Mutating a minibinder against an ASCH domain-containing protein

The target is an ASCH domain-containing protein from Pelagibius.

Target sequence: MSEAAEVAAYRVRMKADLGLEADTVVEAFRFGDSPDLADQLVELVVSGPKRATVGWIADAELDGEVLAEVGDHFIVLDGAGRPRCTIRVTETRRGSLLSADEAFAWDEGEGDRTLAWWLDGHREFFARRSVEIGLPFDEAESELLFERFEVVHRAG

Starting binder sequence: VAFEDLSPEQQERRRRILAEIRREQLIQDRFVVSYGIVKEREFGGDPPPTAEEKFDAAFERYRALGGASDPLAYAIAREVIESAQR

Co-folded model of the target and the binder:
């Protein structure tokens, strides 16, 4: 079964298992900016402590994406585009990169889970993204969407 | 930001985007179920059916179950199968 067909088949199954309406929108995405990073980050969700994420609002708006809201479900893909789990957004807030705190860095569950590591990693990530989309990133001013989530369904 | 806090223009844009995604996902989901049923059936006979014959049977079943039959639905169903075969 193709990756796109596998995602659609999983979406049908997860909606049935969770009691969601057939017409509920459930988008799929990968964490990070490469297949290897996507593999690492989704494994932290499925088997590890990752329960938060952050996205650049202007980047999402340039891509025509709909920003996540509390209660939204998302399918998380591995680096090959295969579905691994479904998450449900439990909390959102807007803020700059510098508004992040130790609790959020801990909940995002990456690296050593410290705020210092978190800031260094995300500075590097958004610097790369800034170049890719041609939009300046300012760690004190650019608006990010901070999200917390729970894992509500596993594909495996 | 909650939906009700968006401007009227932002609310309408969000509604349009979500409606488009919903329609595409419903087509994908319903077709994939039909395709799974066709694929799960054992294919006896000689020669076995081609990939195109399998698609045609699955799309016929999808339509018989009330799926959209317009060119857009056909294109979405085709894309689901073909994009993954690359």

Every structure and every effect on binding described here is predicted by computation, not measured.

1. How does Q25E/D46R/P47L compare with the starting baseline? In binder helix 1, Gln25 lies against target Arg11 and Val25 and hydrogen-bonds to the Val26 backbone, while binder loop residues Asp46 and Pro47 make no steady contact. Result: The design is a better predicted binder and becomes the baseline. Glu25 keeps those contacts, packs against target Val26 and adds a salt bridge to Arg11. That charge pairing plausibly helps, although the loop mutations and packing shifts elsewhere may contribute.

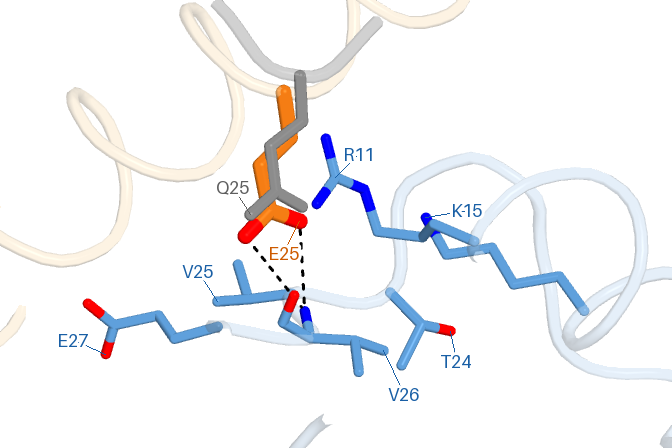
Q25E beside target Arg11, Val25 and Val26, with the old side chain gray, the new one orange and target residues blue. Each close-up shows one of several predicted models, with close polar atoms joined by dashes; the text goes by what most predictions agree on, which may be fewer bonds.

2. What follows from V1D/F3G/R14N? The binder's loop residue Val1 rests on target Arg94, and its Phe3 grazes target Glu69. Its Arg14, in helix 1, packs against target Val66, forms a salt bridge with Glu69 and hydrogen-bonds to the Leu67 backbone. Result: The design ranks far worse and cannot be placed reliably on the target. Short, neutral asparagine probably cannot replace arginine's bonds, but the loop mutations may also matter.

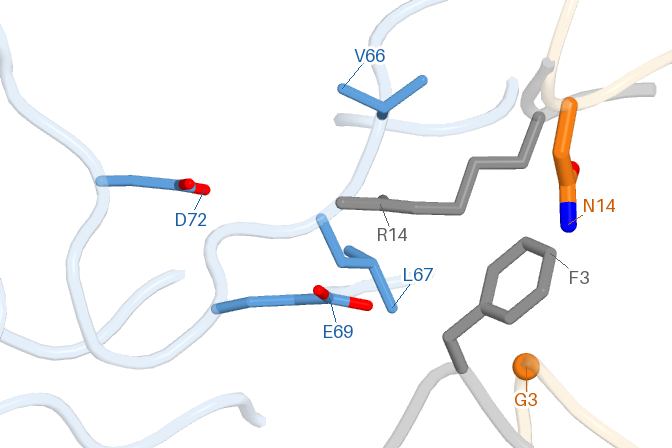
R14N and F3G laid onto the earlier pose, near target Val66, Leu67 and Glu69.

3. What is the effect of Q10E/Y35W? Gln10 and Tyr35 belong to binder helix 1, and neither touches the target consistently. Result: The pair is computed to be favorable and joins the baseline. Neither new side chain gains a steady contact, and binder Gln28 stops packing against target Ala8, so the contacts do not explain the gain.

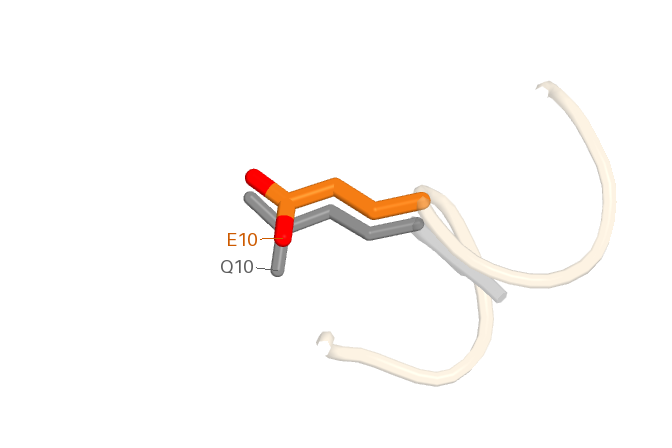
Q10E, with no target residue close enough to draw.

4. How does F3E/E4A/D29E fare? In the binder's opening loop, Phe3 brushes target Glu69 and Glu4 has no regular partner. Asp29, in helix 1, forms salt bridges with target Arg11 and Lys15 and rests against Val12. Result: By the model, this design is far less likely to bind, and its placement is uncertain. D29E keeps the charge, so its extra length may fit the two bridges poorly. Alternatively, binder Glu3 may be repelled by target Glu69.

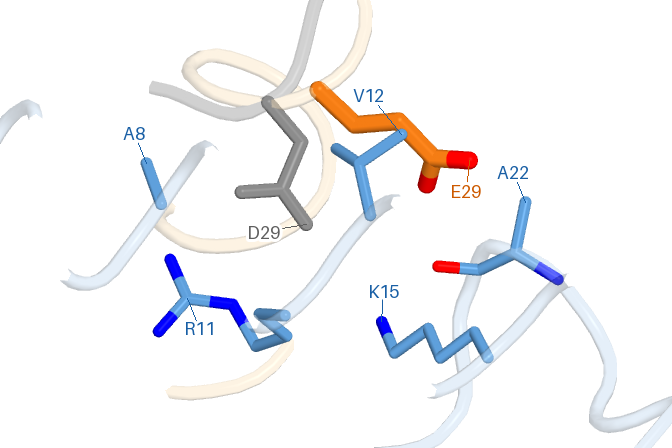
D29E superimposed on the earlier pose, with target Arg11, Val12 and Lys15.

5. Where does R14Q/I17E/E25Q rank? All three positions lie in binder helix 1, where Arg14 pairs with target Glu69, Ile17 covers target Val66 and Glu25 pairs with target Arg11. Result: It ranks far worse than the baseline. Binder Gln14 only skims target Val66, and binder Glu17 hardly reaches target Gly64 and Val66. Gln25 keeps its hydrogen bond to the target backbone but has no salt bridge. Losing charge pairs and hydrophobic packing together is the likely cause.

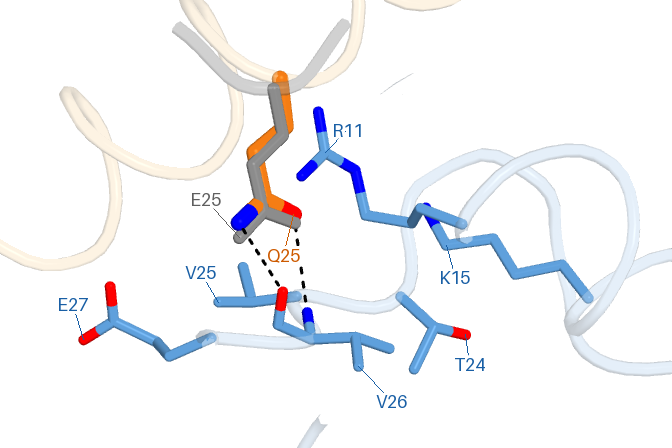
E25Q among target Arg11, Val25 and Val26.

6. What happens with D29Q/V32F? Along binder helix 1, Asp29 bridges target Arg11 and Lys15, and Val32 sits against the target's helical Ala8 and Ala9. Result: This is a much poorer predicted binder, with no dependable bound arrangement. Glutamine lacks the charge that complements the basic pair, and phenylalanine may be too bulky where the helices approach closely. Either could account for the loss.

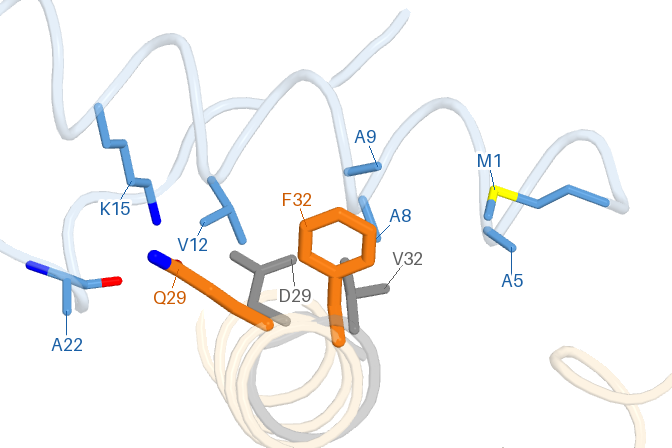
D29Q and V32F laid onto the earlier pose, near target Ala8, Ala9, Val12 and Lys15.

7. How does R14Q/F59W/P71E affect the prediction? Binder Arg14 engages target Val66, Leu67 and Glu69. Phe59, in binder helix 2, touches target Ala4, while Pro71, in helix 3, has no lasting contact. Result: The combination is computed to be strongly unfavorable, and the model settles on no clear complex. Removing Arg14 is again a plausible cause, though the larger ring at position 59 and the lost proline cannot be excluded.

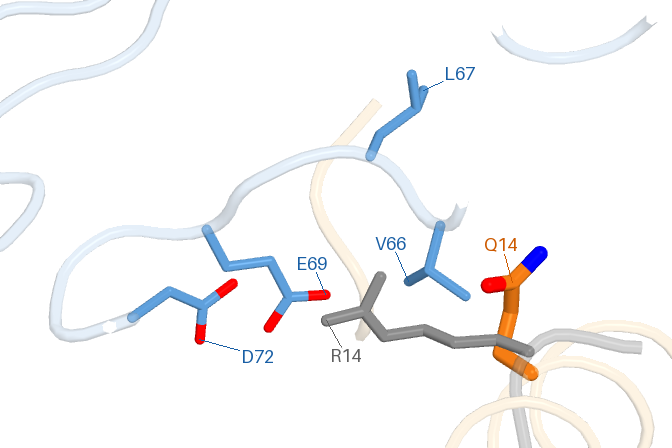
R14Q with target Val66, Leu67 and Glu69.

8. What does L26Y/D56N do? Leu26, in binder helix 1, leans on target Asp23. Asp56, in binder helix 2, contacts target Met1 and Ser2 and hydrogen-bonds to the Ser2 backbone. Result: The design ranks about the same, and the baseline is kept. Tyr26 has no steady contact, and Asn56 retains only the packing against target Ser2. The lost contacts therefore seem to contribute little, unless the two mutations offset each other.

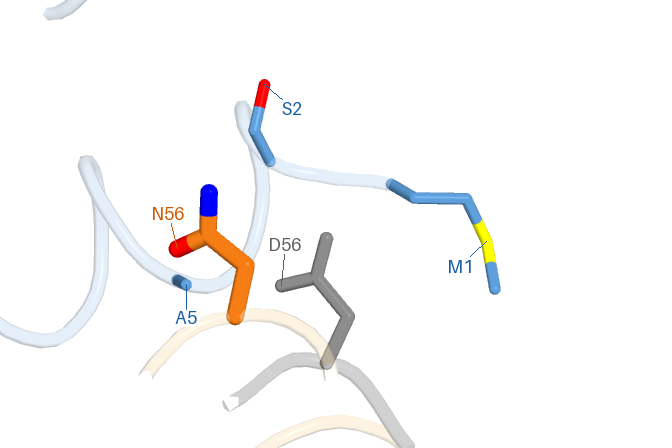
D56N near target Met1, Ser2 and Ala5.

9. How does F3V/Q28V/V33Y compare? Binder Phe3 lightly touches target Glu69. In binder helix 1, Gln28 hydrogen-bonds to target Arg11 and Val33 meets target Val12. Result: The design is a poorer predicted binder. Val3, Val28 and Tyr33 pack against target Glu69, Ala8 and Val12 respectively, and binder Val32 gains contact with target Ala5. However, position 28 loses its hydrogen bond, binder Phe55 and Asp56 leave target Met1, and Asp56 loses its bond to target Ser2. The added packing may not repay these losses.

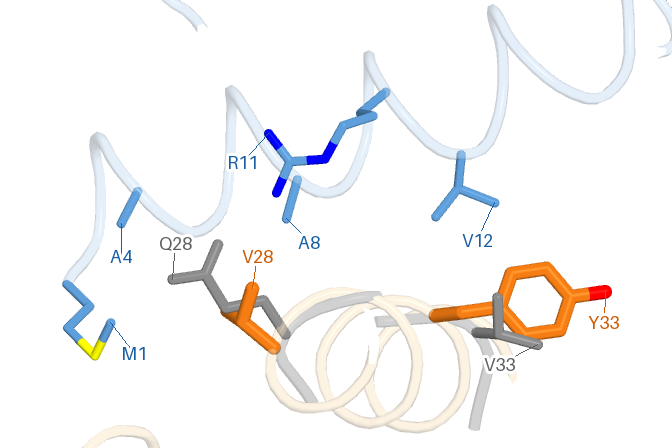
Q28V and V33Y beside target Ala8, Arg11 and Val12.

10. What comes of R13E/L18R/D56E? In binder helix 1, Arg13 hydrogen-bonds to the backbone of target Glu61 and Leu18 lies on target Val66. Binder Asp56 meets target Met1 and Ser2. Result: The model finds binding far less likely and gives no trustworthy placement. Arg18 would put a charge on a hydrophobic contact, and the Glu13 side chain cannot donate the old hydrogen bond. Both are plausible causes, but neither is separated from D56E.

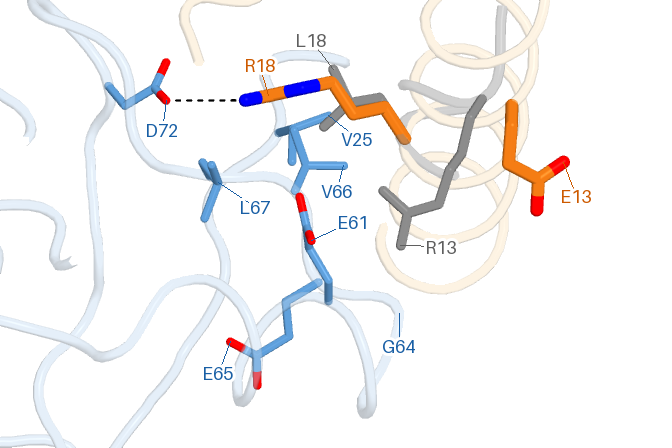
L18R and R13E near target Glu61, Glu65 and Val66.

11. Where does V1D/F3G/E25D stand? Binder Val1 and Phe3 lie by target Arg94 and Glu69, while binder Glu25 bonds to both target Arg11 and the Val26 backbone. Result: The design ranks far worse, and its bound position is unresolved. Aspartate keeps the charge but may be too short to reach both partners. V1D/F3G also appears in design 2, however, so that pair could explain both losses.

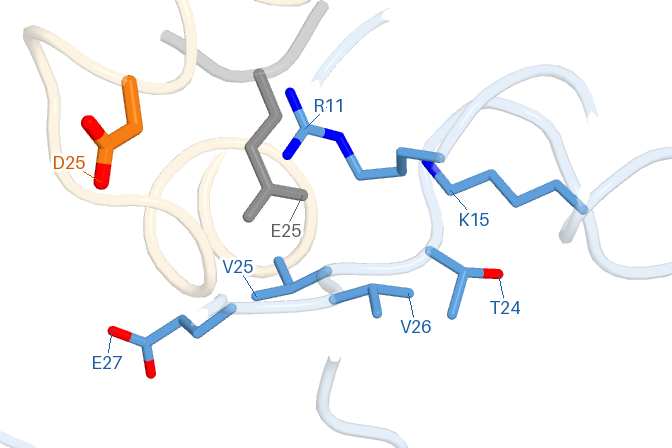
E25D superimposed on the earlier pose, with target Arg11, Val25 and Val26.

12. What is predicted for V1W/L18F/E25L? Binder Val1 touches target Arg94, binder Leu18 covers target Val66, and binder Glu25 links target Arg11 and Val26. Result: These mutations are computed to be highly unfavorable, leaving no reliable complex to inspect. A leucine side chain can form neither the salt bridge nor the hydrogen bond of Glu25, which probably hurts. The two larger aromatic residues may also crowd their sites.

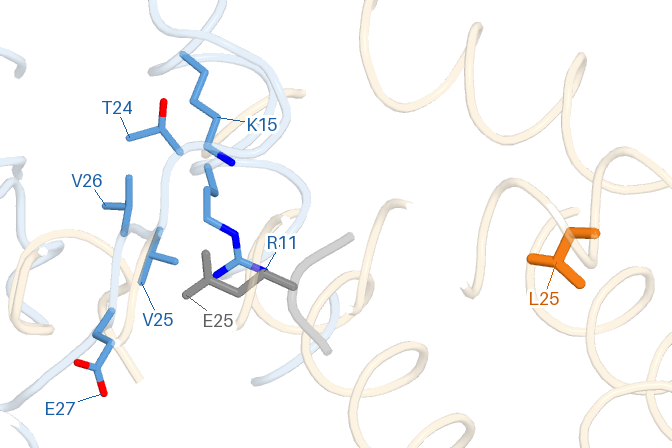
E25L laid onto the earlier pose, beside target Arg11, Val25 and Val26.

13. How does R14Q/S34A fare? In binder helix 1, Arg14 holds the target loop at Val66, Leu67 and Glu69, whereas Ser34 has no persistent contact. Result: The design is a far poorer predicted binder, and the model cannot position it with confidence. Because Ser34 lacks a target partner, this is the clearest suggestion that the reach and charge of Arg14 matter, although an indirect effect of S34A remains possible.

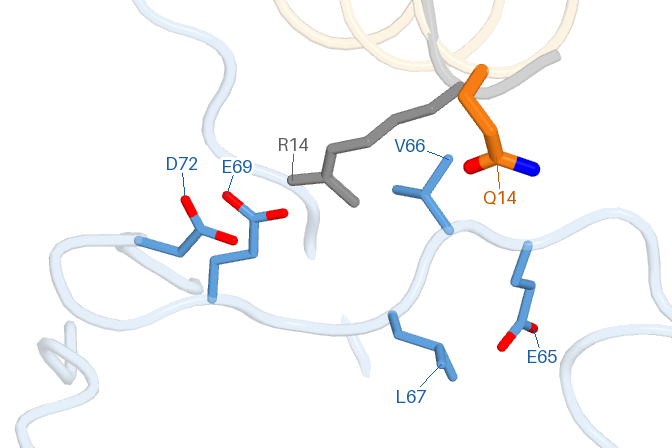
R14Q overlaid on the earlier pose, near target Val66, Leu67 and Glu69.

14. What is the effect of I37L/T50E/R63V? Ile37 lies in binder helix 1, and Thr50 and Arg63 in helix 2, all without steady target contacts. Result: The design ranks better and becomes the baseline. The new residues make no steady contacts either, so direct interactions do not account for the improvement. A change in helix stability or overall charge is conceivable, but no single mutation can be credited.

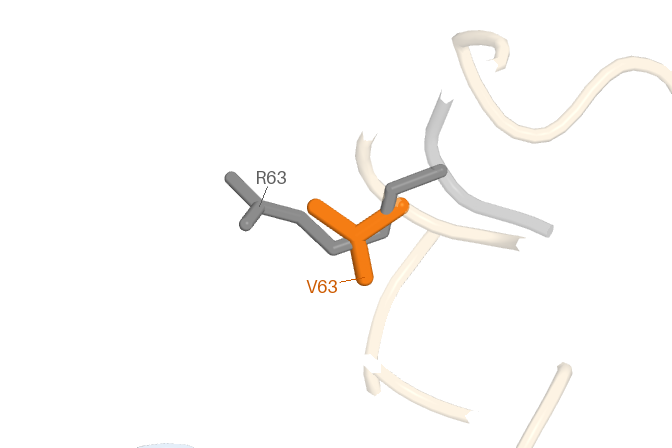
R63V, with no target residue near enough to show.

15. What happens with E25Y/D29L/F59H? Binder Glu25 pairs with target Arg11, and binder Asp29 with target Arg11 and Lys15. Binder Phe59 now lies across target Ala4, Ala5 and Ala8. Result: By the model, the design is much less likely to bind, and no convincing pose emerges. It removes both acidic partners of the target's basic patch and puts a more polar ring against the alanines, any of which may contribute.

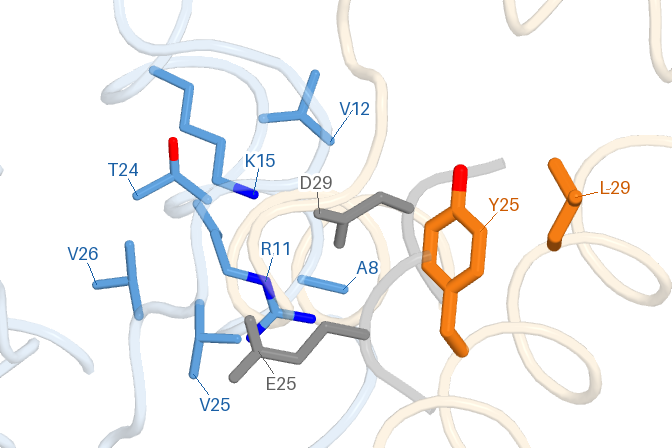
E25Y and D29L laid onto the earlier pose, with target Arg11, Lys15 and Val26.

The best design overall is design 14, a far better predicted binder than the start, with a confidently modelled interface. It carries Q25E/D46R/P47L, Q10E/Y35W and I37L/T50E/R63V. Among these new residues, only Glu25 steadily touches the target.

Final binder sequence: VAFEDLSPEEQERRRRILAEIRREELIQDRFVVSWGLVKEREFGGRLPPEAEEKFDAAFERYVALGGASDPLAYAIAREVIESAQR

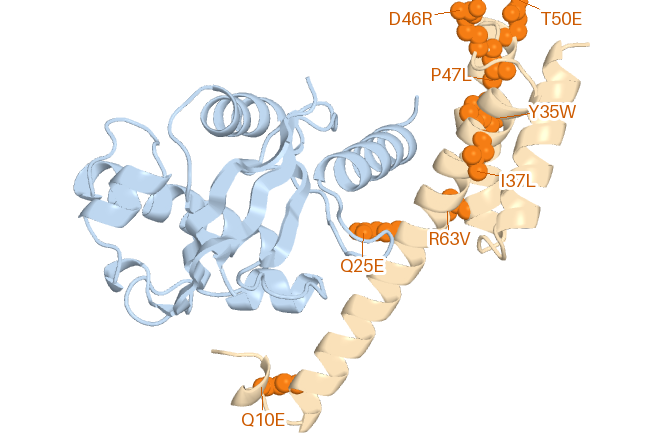
The whole final complex, with the target pale blue, the binder pale orange and side chains that differ from the start as orange spheres.

The predictions favor a binder whose first helix complements two oppositely charged sites on the target. Arginine at binder position 14 reaches target Glu69 and the Leu67 backbone. Glutamate at 25 and aspartate at 29 meet the basic patch of target Arg11 and Lys15, supported by a hydrogen bond from binder Gln28. Glutamine at 25 also reaches the target's Val26 backbone, but only glutamate adds the salt bridge.

Around these polar contacts, the predictions favor hydrophobic side chains: binder Ile17 and Leu18 on target Val66, binder Ile21 on target Val25, and binder Val32, Val33, Phe55 and Phe59 along the target's alanine-rich helix from Ala4 to Val12. Binder positions 26 and 56 appear to tolerate tyrosine and asparagine.

The predictions disfavor replacing binder Arg14, resizing or neutralizing the acids at 25 and 29, putting charges at 17 or 18, and adding bulk at 32 or 33. Each of these mutations comes with others, so the cautions are inferences from the overall pattern.